# Fitting an antibody to a charged surface on an HxlR family regulator

A binder that covers charged side chains must compensate them for the water they lose, while also fitting closely around any nonpolar groups nearby. This site on an HxlR family transcriptional regulator from Actinomycetes poses both problems: it is rich in arginine, yet includes a loop of valine and prolines. The binder is an antibody Fv. All structures and binding outcomes here are computed predictions, not measurements.

Target sequence: MTQLGQYTCGLDAAFAVVDGKWKPLILWELQEGPKRFNALHRSLPGVSQKMLTQHLKELQRHGVVHRESYHEVPPRVEYSMTPVGRELLDALEPLGDWATKHIALICEGEAS

Starting binder: VH: EVQLVESGGGLIQPGGSLRLSCAASGLTDDFGFESWVRQAPGKGLEWVSVIDDTESTTYADSVKGRFTISRDNSKNTLYLQMNSLRAEDTAVYYCARYQNDELSWGQGTLVTVSS VL: DIQMTQSPSSLSASVGDRVTITCQASQDIKKYLNWYQQKPGKAPKLLIYDAKSLQTGVPSRFSGSGSGTDFTFTISSLQPEDIATYYCQQASSSHSTFGQGTRLEIK

Co-folded model of the target and the binder:
């Protein structure tokens, strides 16, 4: 039985794909369509270029994000969600709704 | 920070050959779009050659058949082999690397083709 | 090849002036036009890509506009460090070409 590979359950696998605060936010920003690196970086205040680069590579490796390079000089490179990435973002939406509903409690806990 | 250092320029007679090198450091990913851009004294900019992330190459018409772009990714080094040099090839040659919407340049290396 | 024609070829202005440089392409290049700054003895620096998008770290006094064949580069308030030659470059094809350049000097 190898359906989960190295993971114990589906949540374990899901968090490996969207680990850290930036990966879900990257997907959120890509829901409006393809974006260049600088557009993504501007839309995610606080993420370093190095961190964004690494996250995009990992999201590509997991099949969640697609990188397209156009034949221009210098090239235009755009990132977009794959169909798998859209499914993942849709699956994350209830989690975001839960956090929004309970934001006061979450913020109070972080201050303590 | 990406840093690019060109070398291999100098004085050469017409018909001669030179090989330019561009050593890169500070790279944060493996995507490789690299190019050579030249500028004759007192003149504007001219792209010379491009090598993209699929190893596909493009050349300006003025150098096609005489110049060859290549790279060694294990050494992070870009090359320009220049053969059958002409006086009009006299220029400062810059290497440039494009990564993450950033275009980084070397300091340039001067090639002078003169009798 | 697509020819890029810049105007003017040289320009003198005072600190604080608004500076405008134009670039005309010989055919439709959509938004795929870049602007570069080059100071004497230095490599070019990309300022604006896709006609109007500022490169990271470029001051907001620099701006670009246009599409198709007619493009404009503007410095809203000229600073002493802006002395340079400015180039437009079409990025719409693998045979990319530069304009002839505009030399900007301070009066």
């Amino acid at each position: 039985m190898t359906q989960l590979g190295q993971y114990t359950c589906g949540l374990d696998a899901a968090f490996a794909v969207v680990d850290g605060k930036w990966k879900p936010l990257i997907l959120w920003e890509l829901q409006e369509g393809p974006k260049r690196f600088n557009a993504l970086h501007r839309s995610l205040p606080g993420v370093s270029q190095k961190m964004l680069t690494q996250h995009l590579k990992e999201l590509q490796r997991h099949g969640v994000v697609h990188r397209e390079s156009y034949h221009e000089v210098p090239p235009r490179v755009e990132y977009s969600m794959t169909p798998v990435g859209r499914e993942l973002l849709d699956a994350l939406e209830p989690l975001g709704d839960w956090a929004t509903k309970h934001i006061a409690l979450i913020c109070e806990g972080e201050a303590s | 920070e990406v840093q690019l250092v060109e070398s291999g320029g100098g004085l050469i007679q017409p018909g001669g050959s030179l090989r330019l090198s561009c050593a890169a450091s500070g790279l944060t990913d493996d995507f490789g779009f690299e190019s050579w851009v030249r500028q004759a004294p007192g003149k504007g900019l001219e792209w010379v050659s491009v090598i993209d992330d699929t190893e596909s190459t493009t050349y300006a018409d003025s150098v096609k058949g005489r110049f060859t772009i290549s790279r060694d990714n294990s050494k992070n080094t870009l090359y320009l082999q220049m053969n059958s040099l002409r006086a009009e090839d006299t220029a400062v040659y810059y290497c440039a690397r494009y990564q993450n919407d950033e275009l980084s340049w070397g300091q340039g290396t001067l090639v002078t083709v003169s009798s | 090849d697509i020819q890029m024609t810049q105007s003017p070829s040289s320009l003198s202005a005072s600190v604080g002036d608004r500076v405008t440089i134009t670039c005309q392409a010989s055919q439709d290049i959509k938004k795929y036009l870049n602007w570069y700054q080059q100071k004497p003895g230095k490599a070019p620096k990309l300022l604006i890509y896709d006609a109007k998008s500022l490169q990271t770290g470029v001051p907001s006094r620099f701006s670009g506009s246009g599409s198709g064949t007619d493009f404009t580069f503007t410095i809203s308030s000229l600073q002493p460090e802006d002395i340079a030659t400015y180039y437009c470059q079409q990025a719409s094809s693998s045979h990319s070409t530069f304009g002839q350049g505009t030399r900007l000097e301070i009066k």

Numbering is sequential along each chain. H: and L: mark the binder's heavy and light chains, and unprefixed residues belong to the target. Each trial makes substitutions in the running best, initially the starting binder, and is compared with it.

## Around R36 and the proline loop

Trial 1, H:N100T/H:D101Q/L:D50E/L:A91Y, produces much looser predicted binding. In the starting binder, H:D101 and L:D50 form salt bridges with R36, H:D101 hydrogen-bonds to the backbone of F37 and N38, and H:N100 hydrogen-bonds to T53. The variant has no reliable pose, so disruption of this network is only an inference.

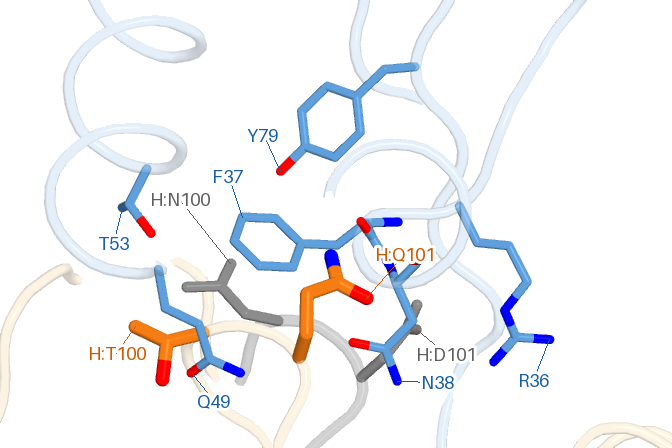
H:D101Q/H:N100T is laid onto the earlier pose near R36, F37, N38 and T53, with old side chains gray, new ones orange and target residues blue. These views use one predicted model apiece and draw its polar contacts as dashes; the text goes by what most predictions agree on, which may be fewer bonds.

Trial 2 makes H:Y98S/H:N100Y/H:D101W/L:Y32F, and modelled binding drops sharply. The substitutions remove groups that bond to R36, T53 and R76, along with a ring lying against P74 and P75. No dependable pose emerges to separate their effects.

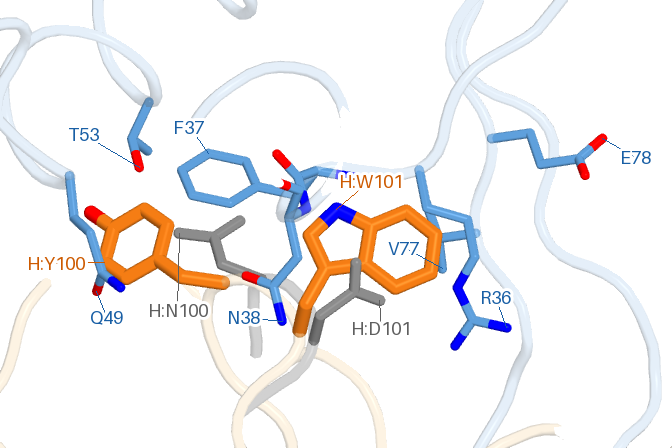
H:D101W/H:N100Y is laid onto the earlier pose beside R36, F37, N38 and T53.

In trial 3, H:Y98L, predicted binding deteriorates. Tyrosine hydrogen-bonds to R36 and the P75 backbone and covers both prolines, whereas leucine reaches only P75. A flat aromatic ring stacks well on proline, and a branched aliphatic group is probably a poor replacement.

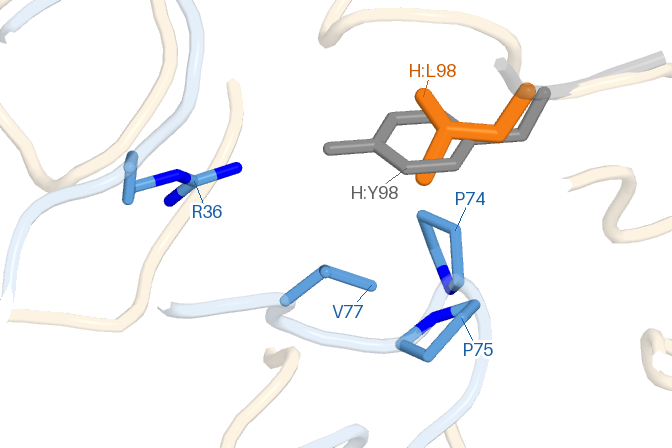
H:Y98L is shown with R36, P74, P75 and V77.

## The strand at R67

For trial 4, H:D53E, the binding outlook is negative. Glutamate retains the salt bridge with R67, but the pose shifts: H:F33 leaves V73 and P74, and H:V50 leaves V73. The longer side chain may preserve the charge pair at the expense of packing elsewhere.

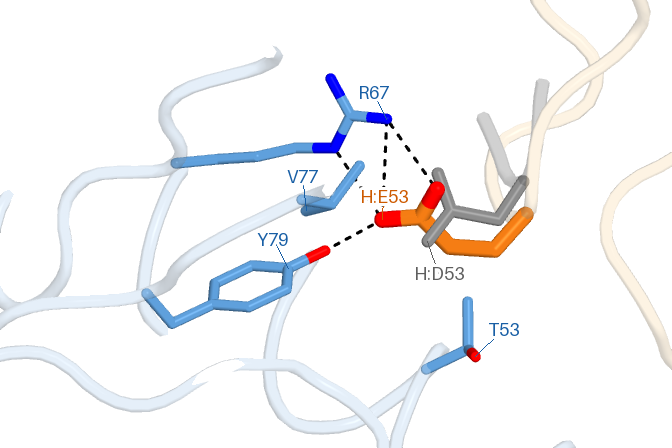
H:D53E is shown near R67, V77 and Y79, with the old binder laid onto the new pose.

## The loop from H71 to R76 and its surroundings

Trial 5, L:Y32R, is predicted to be beneficial. Tyrosine rests against E72 and R76 and hydrogen-bonds to the latter. Arginine still lies against R76 and adds a salt bridge with E72, which apparently outweighs having like charges close together. This variant becomes the running best.

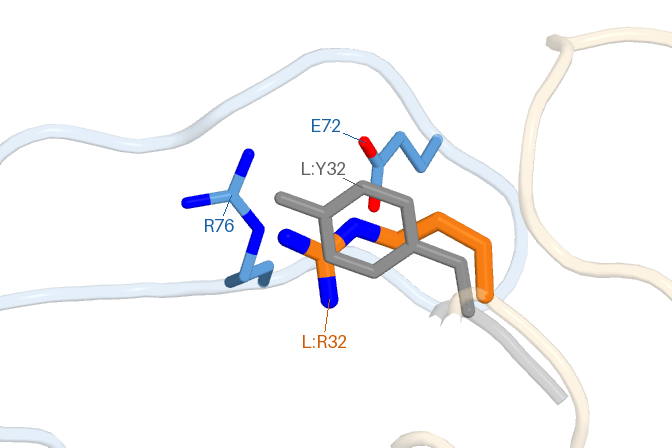
L:Y32R is shown with E72 and R76.

According to the model, trial 6, H:T28V/H:D29G/L:Y49W/L:S93D, greatly diminishes binding. L:W49 keeps the contact with R36, and L:D93 gains a backbone hydrogen bond with V73. However, H:G29 gives up a salt bridge with K57, and H:V28 loses a light touch on T53. The missing charge pair is a plausible cost, though it is not tested alone.

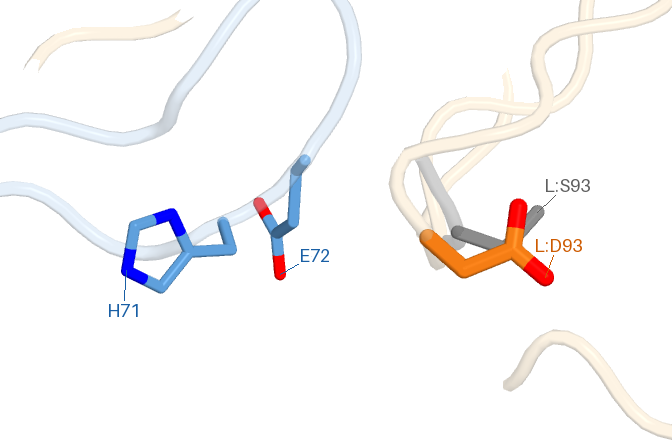
L:S93D is shown near H71 and E72.

Trial 7, H:N100F/L:Q55Y/L:T56Q/L:A91R, gives far weaker predicted binding. Phenylalanine cannot reproduce the hydrogen bond from H:N100 to T53, and the other substitutions enlarge residues that only graze N38 or the loop. Crowding is possible, but the pose is too uncertain to show it.

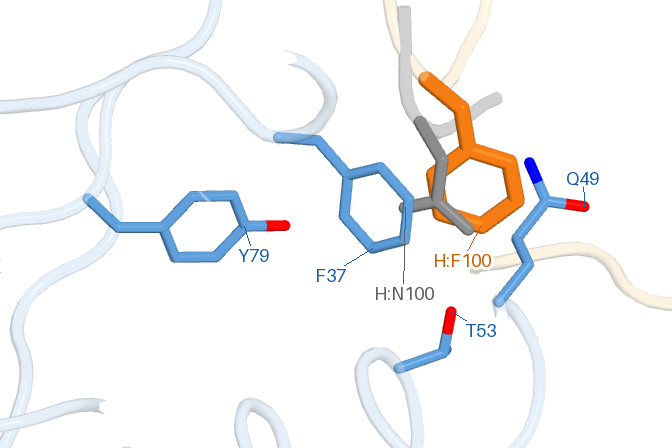
H:N100F is shown with F37, Q49, T53 and Y79.

Trial 8 makes H:Y98V, and computed binding falls steeply. In the running best, the tyrosine lies against P75 and V77. Valine contacts P74 and P75 but misses V77, and H:F33 loses V73, although L:T56 gains a hydrogen bond to N38. Together with the leucine result, this suggests that the position needs the ring's size and shape.

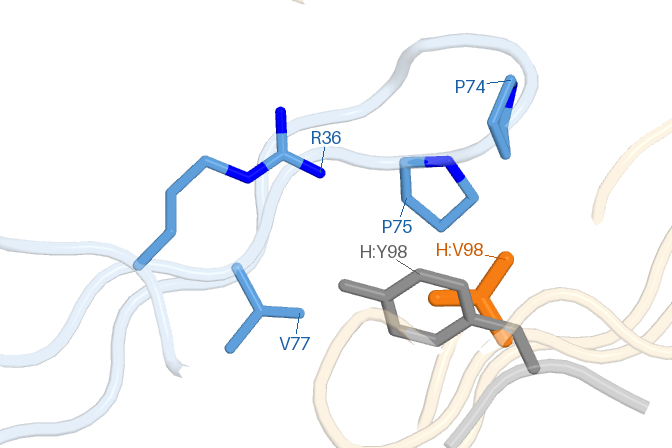
H:Y98V is shown with R36, P74, P75 and V77.

With L:A91I in trial 9, predicted binding deteriorates greatly. Alanine only brushes the loop, while isoleucine presses against V73 and P74. H:Y98 trades V77 for P74 and R36, L:R32 loses its packing against R76, and H:D52 loses a hydrogen bond to H71. The added bulk seems to displace neighbouring contacts.

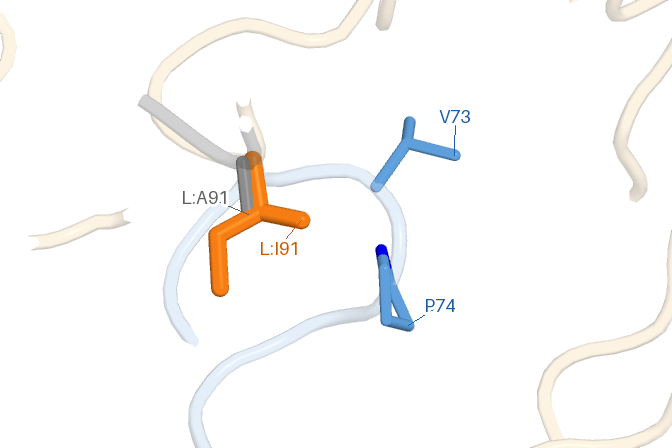
L:A91I is shown with V73 and P74.

For trial 10, H:D30E/H:D52V/H:Y98D/L:A91L, the binding outlook is strongly negative. The variant replaces the ring beside P75 with a charge, removes the group bonding to H71, lengthens an acid paired with R67 and again enlarges L:A91. Without a credible pose, the loss cannot be apportioned.

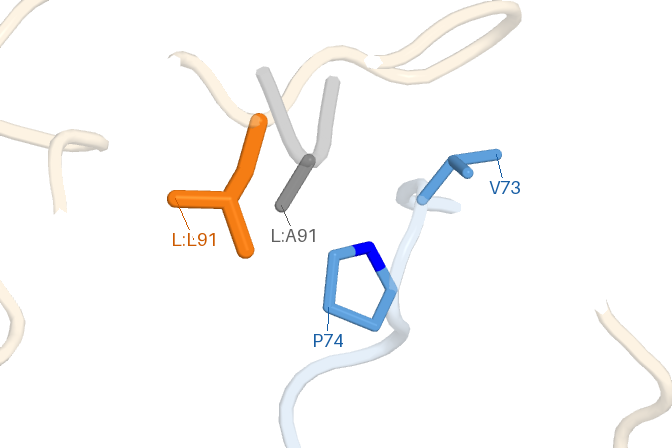
L:A91L is shown with V73 and P74.

## The flanks at R67 and R42

Trial 11, H:D53Y, is predicted to be highly detrimental. The salt bridge with R67 gives way to packing against S69, and H:Y98 again leaves V77 for P74 and R36. A new salt bridge from H:D30 to K57 does not compensate. Since glutamate also fares poorly here, size may matter as well as charge.

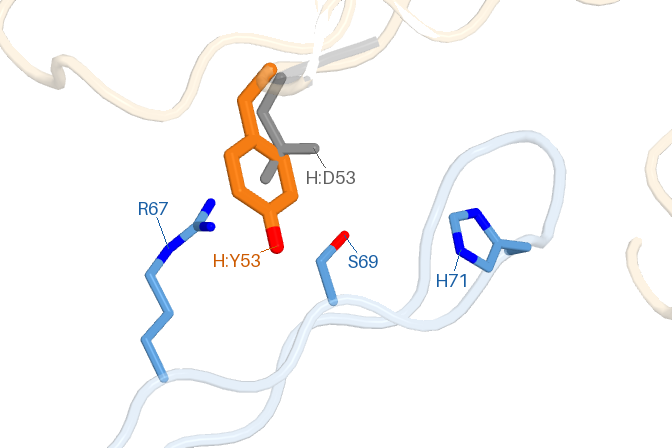
H:D53Y is shown with R67, S69 and H71.

According to the model, trial 12, H:D30E/L:S53T/L:A91S/L:S92Y, enhances binding. H:E30 exchanges the salt bridge with R67 for a slight contact with K57. L:T53 just reaches R42, L:S91 brushes the loop as alanine does, and L:Y92 grazes H71 as well as E72. These faint contacts do not explain the gain, and no single substitution can be credited. All four enter the running best.

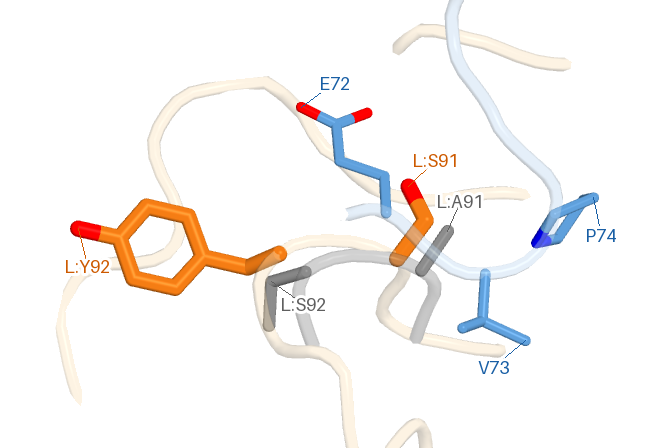
L:A91S/L:S92Y is shown with E72, V73 and P74.

Trial 13, L:T53K, produces much looser predicted binding. Threonine lightly touches R42, whereas lysine finds no stable partner, perhaps because the positive charges repel. H:F31 also loses S69, P75 and V77. H:D53 regains its salt bridge with R67 and H:Y98 its hydrogen bond to R36, so those bonds alone do not ensure a favorable prediction.

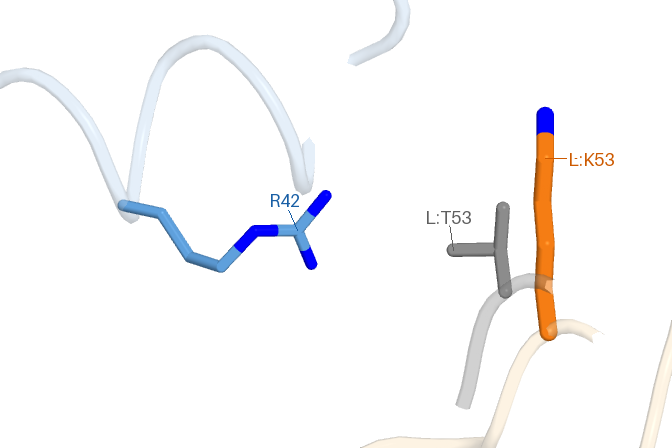
L:T53K is shown with R42.

## From the helices across to the loop

Trial 14 makes H:N100S/L:Y49F/L:Y92T/L:S94H, and modelled binding drops sharply. H:S100 contacts F37 and Q49 but lacks the hydrogen bond to T53. L:F49 stays against R36 but has no hydroxyl to offer N38. The substitutions near H71 make only glancing contact, and L:S96 loses its bond to the V73 backbone. The lost hydrogen bonds may together account for the decline.

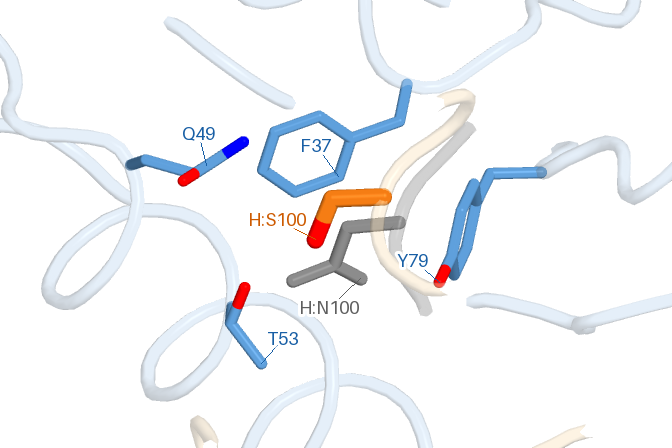
H:N100S is shown with F37, Q49, T53 and Y79.

In trial 15, L:T53G/L:L54F/L:S94N/L:S96N, predicted binding deteriorates. L:N94 settles against H71, but L:N96 touches V73 without serine's hydrogen bond to its backbone. L:G53 loses R42, L:F54 merely skims it, and L:Y49 no longer bonds to N38. The new packing apparently fails to repay these losses.

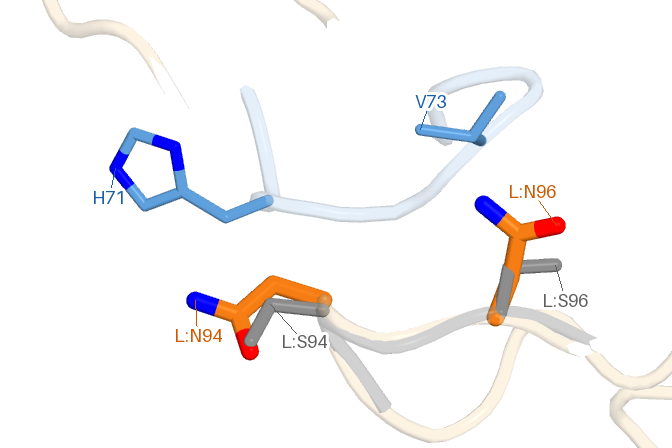
L:S96N/L:S94N is shown with H71 and V73.

For trial 16, H:F31W/H:E102L/L:D50S/L:Y92R, the binding outlook is very poor. H:F31 fits against R67, S69, P75 and V77, where tryptophan may be too large, and L:D50S removes an acid paired with R36. The other two positions have only marginal contacts. No trustworthy pose is available to check either explanation.

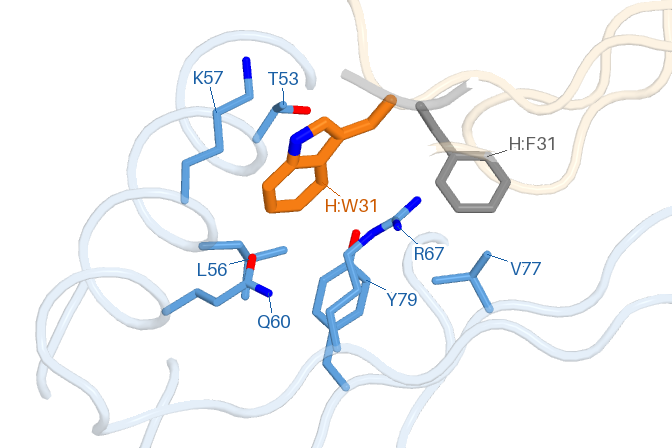
H:F31W is shown near K57, R67, V77 and Y79.

Trial 17, L:S91G, is predicted to be severely detrimental. Serine only skims E72, V73 and P74, so its contacts do not explain why the variant lacks a well-defined pose. Glycine may make the binder's loop too flexible. Taken with isoleucine, this suggests a position that needs a side chain, but a small one.

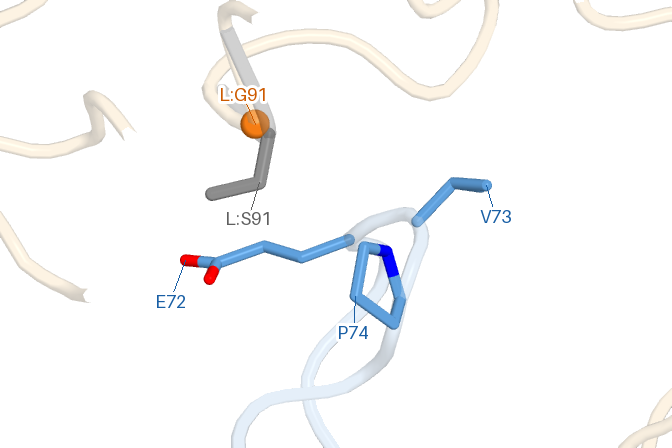
L:S91G is laid onto the earlier pose beside E72, V73 and P74.

## What the target asks of a binder

The best design is that of trial 12, carrying H:D30E/L:Y32R/L:S53T/L:A91S/L:S92Y. It is predicted to bind better than the starting binder, and its interface is modelled with moderate confidence.

Final binder: VH: EVQLVESGGGLIQPGGSLRLSCAASGLTDEFGFESWVRQAPGKGLEWVSVIDDTESTTYADSVKGRFTISRDNSKNTLYLQMNSLRAEDTAVYYCARYQNDELSWGQGTLVTVSS VL: DIQMTQSPSSLSASVGDRVTITCQASQDIKKRLNWYQQKPGKAPKLLIYDAKTLQTGVPSRFSGSGSGTDFTFTISSLQPEDIATYYCQQSYSSHSTFGQGTRLEIK

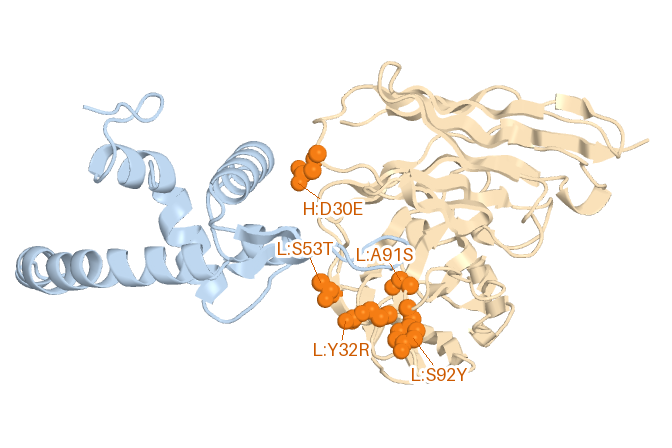
The final complex shows the target in pale blue, the binder in pale orange and side chains that differ from the start as orange spheres.

The predictions favor aromatic cover for the nonpolar stretch from V73 to V77, supplied by H:F31, H:F33 and H:Y98. The evidence is most direct for H:Y98. At E72 they favor the positive charge of L:R32, the only substitution that helps when tested alone.

They also favor retaining the acids H:D101 and L:D50 at R36, and the hydrogen bonds from H:N100 to T53, L:Y49 to N38 and L:S96 to the V73 backbone. These positions are changed only in combinations, so their individual importance is less certain.

The models prefer a small side chain, alanine or serine, at light-chain position 91, and aspartate at heavy-chain position 53. They argue against enlarging either residue, using glycine at position 91, placing lysine beside R42, or replacing the H:Y98 ring with an aliphatic side chain.